Side-chain substitutions in a minibinder against a Bdellovibrionales methyltransferase

The target is a methyltransferase from Bdellovibrionales, possibly a single domain of the full protein. Its site is formed mostly by loops, with some helical residues, and mixes acidic, basic and aromatic side chains.

Target sequence: MSLTVIATPIGNPKEVSQSALELIPQLDLLICESRKETSRLLRGFEVRPKEYAELSEHSDKTDLKDLLERCRNENVGLVSDCGTPGFCDPGAHLVRACRDQKIPVRSLPGPSSLMAFLSICGEDIQQFYFRGFLSQKTEIRKDEILQLKKDFKIPIVLMDTPYRLEKLLTELSQNWSNATLVLGSQLGFEDEFVLKGSAKEVLQKLPMKKAEFILLILP

Starting binder, 63 residues: FRRSPARDEADEAAAEFTDTADKTKDKKVRKKYLKKYKKAAKKYPGSGIYFRLLRDIIKDYKL

A model of the two together, with the target as the first chain:
Amino acid sequence: MSLTVIATPIGNPKEVSQSALELIPQLDLLICESRKETSRLLRGFEVRPKEYAELSEHSDKTDLKDLLERCRNENVGLVSDCGTPGFCDPGAHLVRACRDQKIPVRSLPGPSSLMAFLSICGEDIQQFYFRGFLSQKTEIRKDEILQLKKDFKIPIVLMDTPYRLEKLLTELSQNWSNATLVLGSQLGFEDEFVLKGSAKEVLQKLPMKKAEFILLILP
Amino acid sequence: FRRSPARDEADEAAAEFTDTADKTKDKKVRKKYLKKYKKAAKKYPGSGIYFRLLRDIIKDYKL
């Protein structure tokens, strides 16, 4: 009958909405990235769907076709492991397929790490470029940083894995030393922090070597 | 939710691949670490970001 896209916690499990807790038991199917992670979250609230399915970047076309048919005929929910909107989300392919076939798609709004960061970063953001992840190959990433420095006069949002936090800041200190950065990390957790300064200053102030983060560049 | 061990393993394997691949163009070494990353990413199959990063790695390193 429809697909409902349900926002999930970015930090504290209590971020799950009351609406999500009321909807999920009524779903014929809840599609998730990791059944183990999603069921662990929902078990804490004593809530479960009638059935789980997994959807990942490795899901083949047959799996996507089967899930699409379920959305046509049943009440289906879709969650991701984190509330990061619209990037590297395997559910985006299913959403597109549903819209192409005129299957109703609804949003059940909730947490977003990007919006949470922007709300506390201390900057009046009127527009921004969501660049997301740069190349994992060091030589290409250097060129991408230099191109951003050359081409963009509005705030830029970057993301990377926690393991690359120090490396990205080091490269920015070398290739864009005069940029002002705002780093948001551990959003929604007790150890949440925001740092502002040059890449060198932010790198020196890091309380930990590896952390989930979102990075804002103020050109 | 805080990191799971599978997520941490995937992050570490990705970093090991890129650090190694930046130091050497030896195909056997690169493929060894790429296989390690693929294995770790499969343990966390719900994370589309790690598979997109894997796809980008294959493209950018021309593997």
């Amino acid at each position: 009958m429809s697909l409902t896209v349900i926002a999930t916690p970015i930090g504290n499990p209590k971020e799950v909405s009351q609406s999500a807790l009321e909807l999920i038991p009524q779903l014929d199917l809840l599609i998730c990235e990791s059944r183990k992670e999603t069921s662990r979250l929902l078990r804490g609230f004593e809530v479960r769907p009638k059935e789980y399915a997994e959807l990942s970047e490795h899901s083949d076309k047959t799996d996507l076709k089967d899930l699409l048919e379920r959305c046509r005929n049943e009440n289906v929910g879709l969650v991701s492991d984190c509330g990061t909107p619209g990037f590297c989300d395997p559910g985006a392919h299913l959403v597109r397929a549903c819209r192409d076939q005129k299957i109703p798609v609804r949003s059940l709004p909730g947490p977003s790490s990007l919006m949470a960061f922007l709300s506390i970063c201390g900057e009046d953001i009127q527009q921004f470029y969501f660049r997301g992840f740069l190349s994992q190959k060091t030589e290409i990433r250097k060129d991408e940083i230099l191109q951003l420095k050359k081409d963009f006069k509005i705030p830029i949002v970057l993301m990377d894995t926690p393991y690359r936090l120090e490396k990205l800041l080091t490269e920015l200190s070398q290739n864009w030393s005069n940029a002002t950065l705002v780093l948001g990390s551990q959003l929604g957790f007790e150890d949440e922090f925001v740092l502002k300064g040059s890449a060198k200053e932010v790198l020196q102030k890091l309380p930990m070597k590896k952390a989930e983060f979102i990075l804002l560049i103020l050109p | 939710f805080r990191r799971s061990p599978a997520r941490d393993e995937a992050d570490e394997a990705a970093a090991e691949f890129t650090d190694t691949a930046d130091k050497t163009k030896d195909k056997k070494v690169r493929k060894k670490y790429l296989k390690k990353y693929k294995k770790a990413a499969k343990k966390y199959p719900g994370s589309g970001i790690y598979f997109r990063l894997l796809r980008d790695i294959i493209k950018d390193y021309k593997l």

The structures and outcomes described here come from computation, so they are predictions that no measurement has verified.

Initially, the binder's first helix lies against target Y163 and K167. Its third helix runs from target E57 and H58 past F133 to Q136 and K137, and its N-terminal loop reaches target F189, D191 and E212. Each candidate is made from, and compared with, the baseline, meaning the best design so far. Substitutions are always in the binder.

Candidate 1. D8S + G46V leaves the score about level and is not kept. In the first helix, position 8 trades a glancing contact with target K210 for one with Y163. In the loop, V46 only brushes target H58, whereas glycine made a backbone hydrogen bond with target E33. The binder shifts, gaining N-terminal contacts but losing the salt bridge from its R7 to target E212, so gains and losses may cancel.

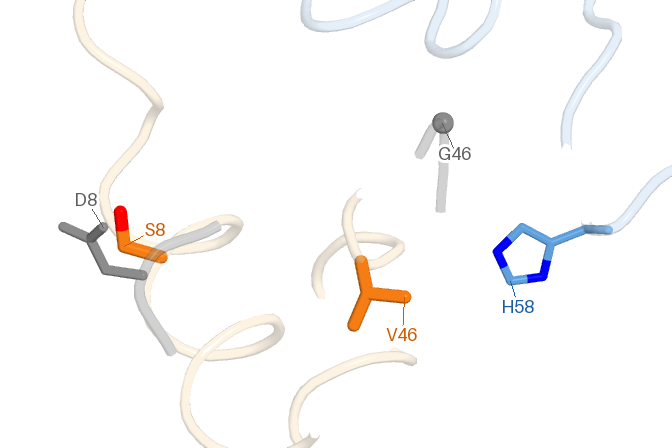
G46V and D8S with target H58, the old binder overlaid on the new pose; old side chains are gray, new ones orange and target residues blue. Each close-up shows one of several predicted models, with close polar atoms joined by dashes; only those that persist from model to model count as bonds in the text.

Candidate 2. T18Y + Y61E is inferior by the score. In the baseline, T18 of the first helix rests against target Q136, and Y61 of the third against target K137. The candidate has no reliable placement, so its contacts cannot be read. Extra bulk at 18 or loss of the ring at 61 could be responsible.

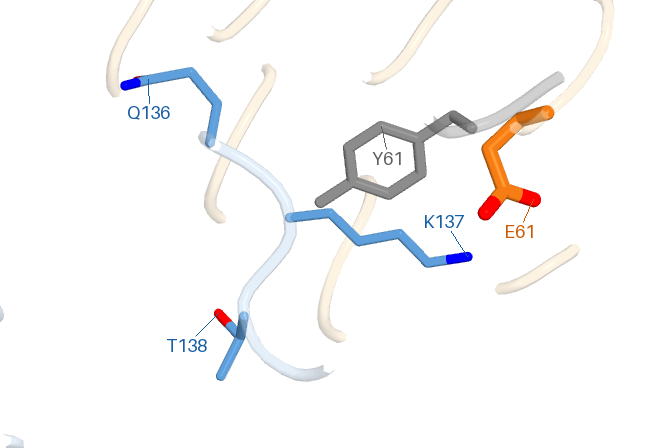
Y61E with target Q136, K137 and T138, the candidate overlaid on the baseline pose.

Candidate 3. P45S + I57S is predicted to destabilize the complex. Loop position 45 only skims the surface around target E33 and S56, before and after. In the third helix, S57 keeps little of isoleucine's contact with target Q136, and binder L53 loses that contact too. A floppier loop without proline or thinner packing could explain the result.

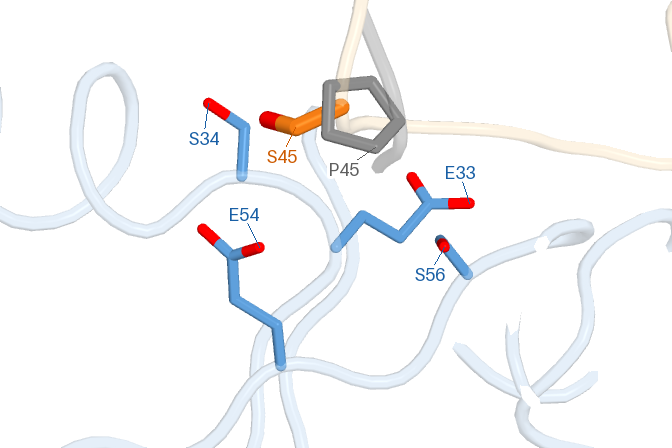
P45S with target E33, S34, E54 and S56.

Candidate 4. G48T + D60G also scores as inferior. Threonine turns a marginal loop contact into packing against target E57, D89 and P90. In the third helix, D60 hydrogen-bonded to target S135 and lay against K137 and I140, while glycine offers only a backbone hydrogen bond to K137. Since glycine also tends to weaken helices, the cost may lie there, though neither substitution is isolated.

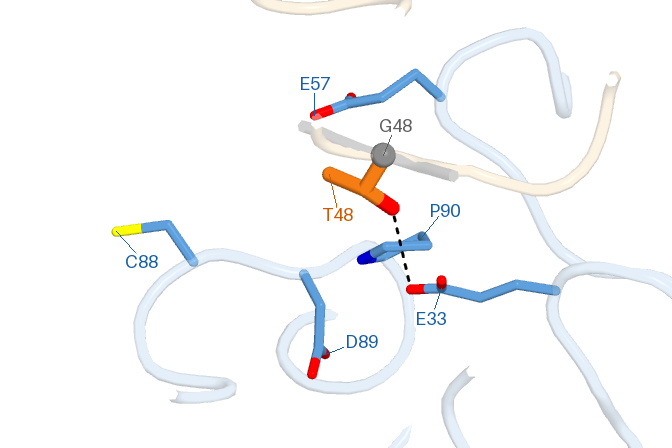
G48T with target E33, E57, C88, D89 and P90.

Candidate 5. With L53H + D60F, the complex is predicted to be strongly destabilized. No dependable pose emerges. The baseline's L53 lies against target F133 and Q136, where a polar histidine may fit poorly, and phenylalanine cannot reproduce the hydrogen bond from binder D60 to target S135.

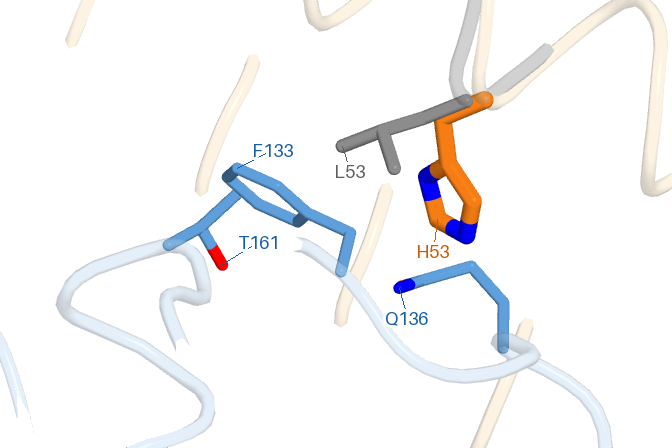
L53H with target F133, Q136 and T161, the candidate overlaid on the baseline pose.

Candidate 6. F1I makes no appreciable difference to the score. The terminal phenylalanine only grazes target I10, G11 and F189, while isoleucine settles against target C82. This loop end appears to accept either hydrophobic side chain, and the baseline stays.

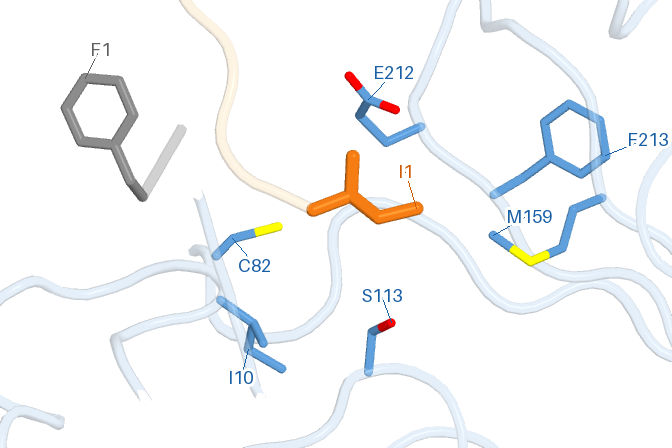
F1I with target I10, C82, S113, M159, E212 and F213, the old binder overlaid on the new pose.

Candidate 7. S47Y is likewise neutral and is set aside. Serine sits at the fringe of target E33 and D81, and tyrosine makes only faint contact with D81. A larger side chain seems to add little when it finds no surface to cover.

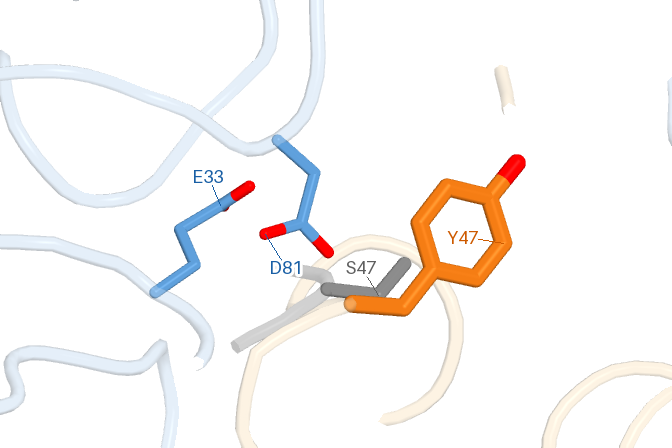
S47Y with target E33 and D81.

Candidate 8. F51L is superior by the score and becomes the baseline. Both side chains pack from the third helix against target E57 and H58, and binder D19 now also lies against target Y163. The partners at 51 are unchanged, so the contacts do not fully explain the gain. Leucine is smaller and favors helices, and may simply sit more comfortably.

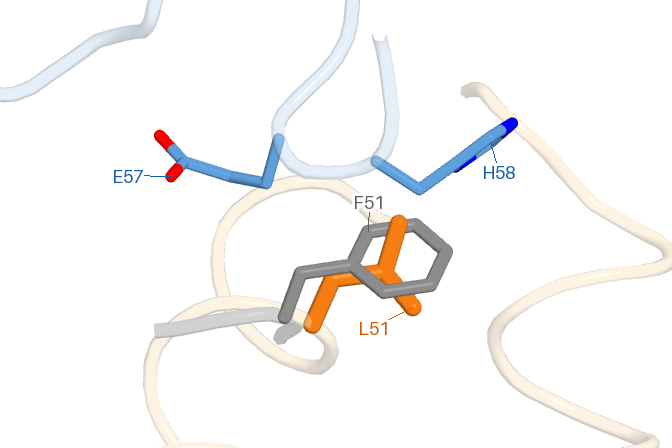
F51L with target E57 and H58.

Candidate 9. D56Q + I57S is predicted to stabilize the complex, and both substitutions join F51L in the baseline. Position 56, in the third helix, has no lasting target contact either way. S57 replaces packing on target Q136 with a hydrogen bond, and binder Y37 bonds to that glutamine too. Binder D22 gains a bond to the backbone of target T138 but loses its salt bridge with K167. Hydroxyl groups suit a glutamine amide, yet I57S made no such bond in candidate 3, so its value may depend on context, or Q56 may contribute by favoring the helix.

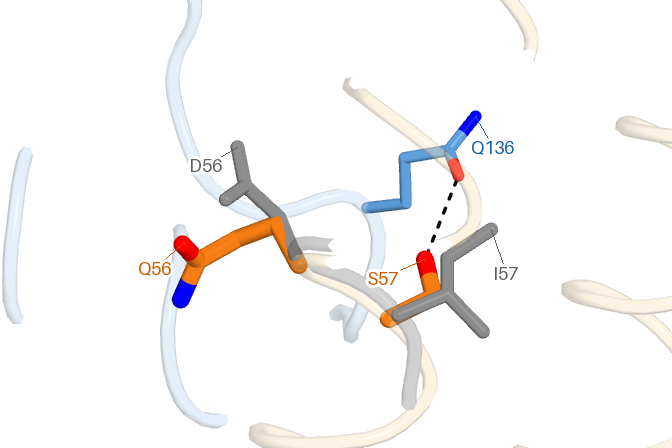
I57S and D56Q with target Q136.

Candidate 10. By the score, Y50N is inferior to this new baseline. Tyrosine reaches from the third helix to target T161, and the shorter asparagine holds no contact. Binder D11 also loses its hydrogen bonds to target T161 and the Y163 backbone, and binder R7 its salt bridge with target E212. The ring probably helps seat the neighboring first helix.

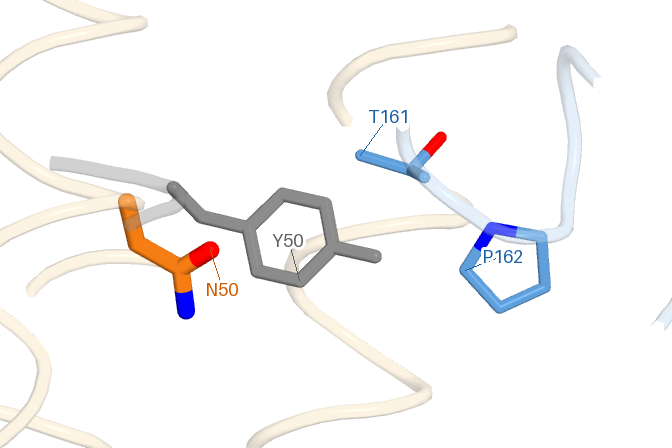
Y50N with target T161 and P162.

Candidate 11. Predicted stability falls with F1E + T18D. In this baseline, F1 packs against target Q186, F189 and E212; glutamate moves to target C82, perhaps repelled by E212. D18 leaves target Q136 for Y163 and a salt bridge with K167, while binder D19 loses its hold on Y163. The new salt bridge may come at the expense of established contacts.

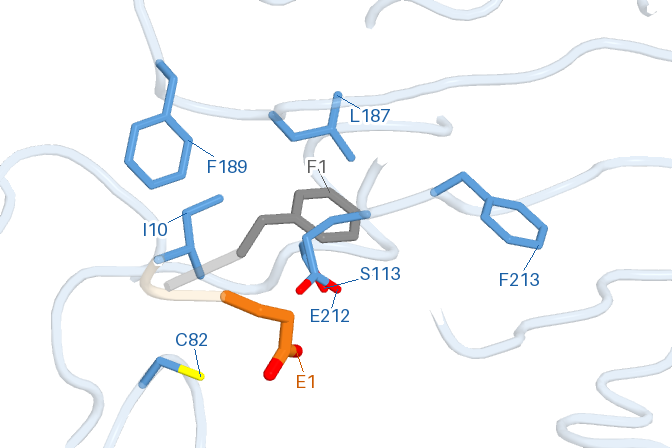
F1E with target I10, C82, S113, L187, F189, E212 and F213.

Candidate 12. D22S + G46K is far inferior by the score. From the first helix, D22 hydrogen-bonds to both the side chain and backbone of target T138, and serine keeps neither bond. K46 lies against target D81, which glycine scarcely reached, but forms no salt bridge. Position 46 tolerated valine in candidate 1, so suspicion falls on D22S, although lysine is not cleared.

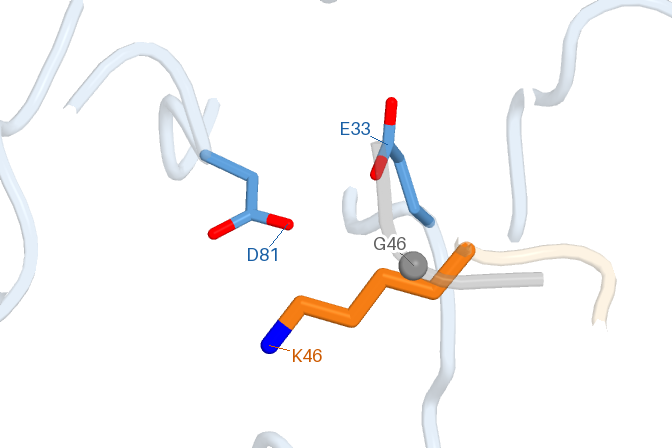
G46K with target E33 and D81.

Candidate 13. D19N leaves predicted stability essentially unchanged and is not adopted. Aspartate, in the first helix, packs on and hydrogen-bonds to target Y163 and forms a salt bridge with K167. Asparagine hydrogen-bonds to both, suggesting that a short polar side chain suffices without the charge.

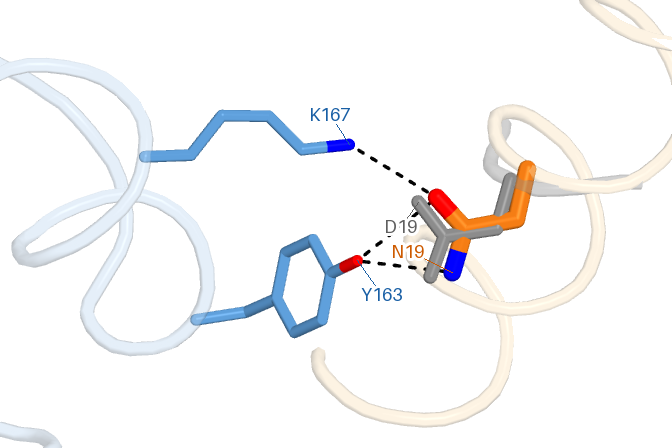
D19N with target Y163 and K167.

Candidate 14. A large predicted destabilization follows L53F + Y61L. F53 still meets target F133 but no longer Q136, and L61 gives up tyrosine's contact with target K137. The binder moves, and its D11 and D19 lose their hydrogen bonds around target T161 and Y163. A bulkier residue at 53 or a missing anchor at 61 could unseat it.

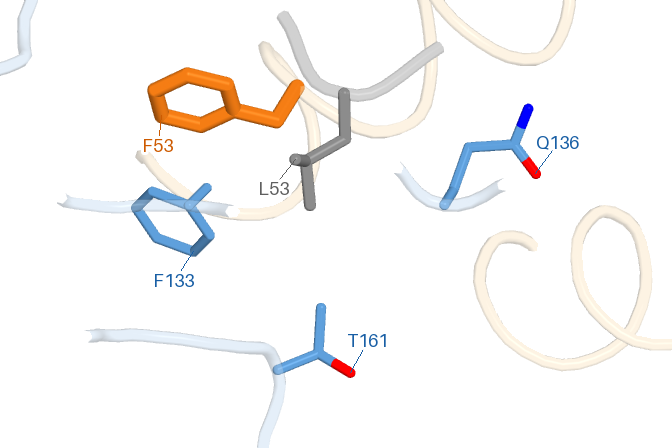
L53F with target F133, Q136 and T161.

Candidate 15. R52K scores about the same, so arginine stays. Both residues extend from the third helix to lie against target E57, but lysine exchanges the salt bridge for a hydrogen bond to the backbone of target C88. Either long, basic side chain seems to suit this acidic area.

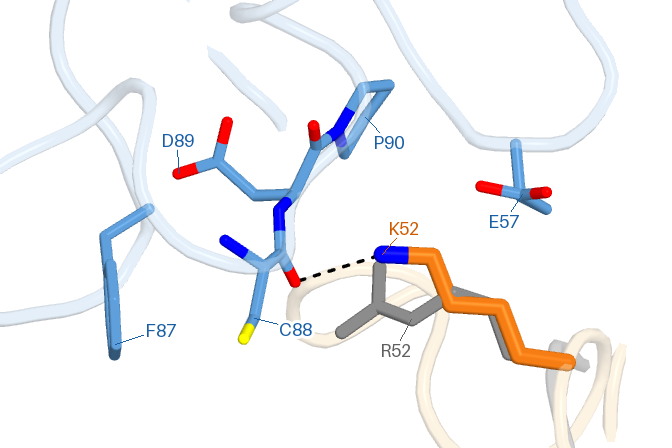
R52K with target E57, F87, C88, D89 and P90.

Candidate 16. D19K + L51N is predicted to destabilize the complex. K19 loses aspartate's contacts with target Y163 and K167, plausibly through repulsion between the lysines. N51 still touches target E57 but replaces packing on H58 with a hydrogen bond, which may be a poor trade for leucine's nonpolar surface. Either substitution could carry the penalty.

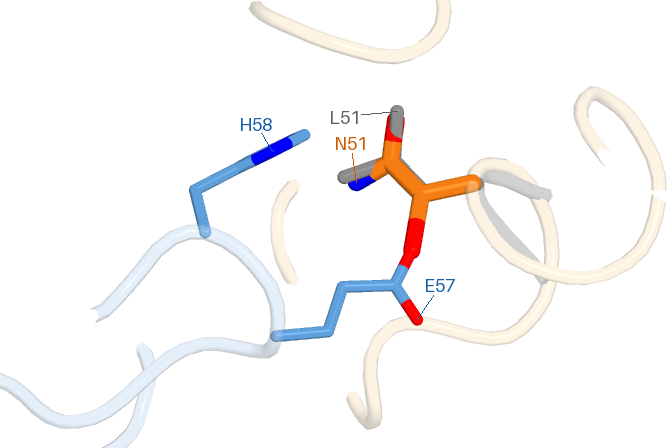
L51N with target E57 and H58.

Candidate 17. The score rates S47H + Y61T as far inferior. H47 swaps a backbone hydrogen bond with target E33 for one to the E57 backbone, and packs against E57 and P90. T61 loses target K137. The pose shifts, breaking the bonds made by binder R7 and D11. Position 47 accepted tyrosine earlier, while every candidate lacking Y61 fares poorly, which implicates Y61T without isolating it.

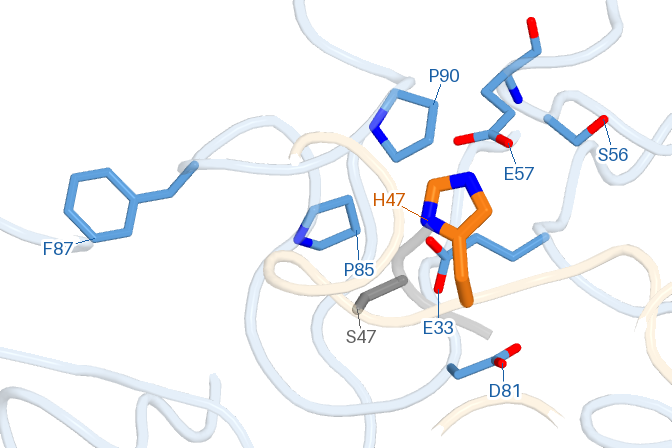
S47H with target E33, S56, E57, D81, P85, F87 and P90.

Candidate 18. R55P is predicted to destabilize the complex severely. Proline removes the salt bridge with target E57 and, lacking a backbone NH, probably distorts the third helix. Binder R52 picks up a salt bridge with target E33, but binder D11, D19 and S47 all lose contacts, consistent with a disturbance well beyond position 55.

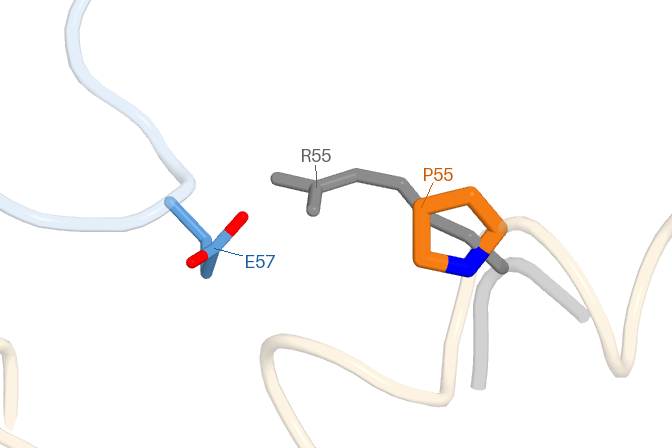
R55P with target E57.

The best design overall is candidate 9, carrying F51L + D56Q + I57S. It is far superior to the start by the score, and its interface is modelled with confidence.

Final sequence: FRRSPARDEADEAAAEFTDTADKTKDKKVRKKYLKKYKKAAKKYPGSGIYLRLLRQSIKDYKL

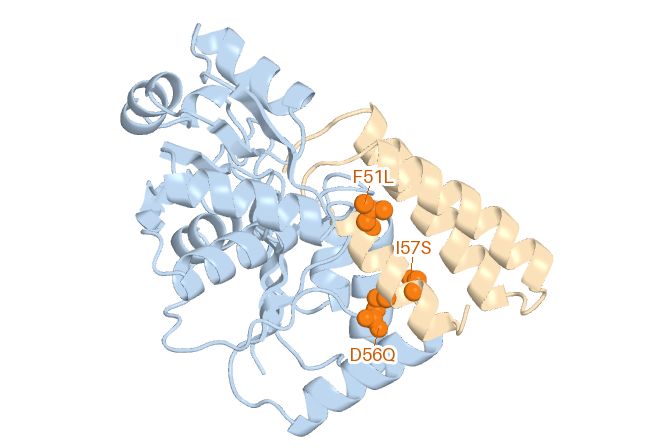
The whole final complex, with the target pale blue, the binder pale orange and the side chains that differ from the start as orange spheres.

The predictions favor a binder whose first and third helices engage this target together. On the third, they favor leucine over phenylalanine at 51 against target E57 and H58, tyrosine at 50 against target T161, and an unbroken helix with R55 and either arginine or lysine at 52 facing target E57. Serine at 57 can hydrogen-bond to target Q136, but is favored only in the company of Q56 and L51. Leucine at 53 against target F133, aspartate at 60 beside target S135 and tyrosine at 61 against target K137 all appear worth keeping, though each was changed only in pairs.

On the first helix, the modelled interface relies on polar partners: binder R7 for target E212, D11 for target T161 and the Y163 backbone, aspartate or asparagine at 19 for target Y163 and K167, and probably aspartate at 22 for target T138. Loop positions 1 and 47 show some latitude. The predictions argue against proline at 55 and a short polar residue at 50 and, less directly, against positive charge at 19 or new loop contacts that come at the expense of the helices' hold on the target.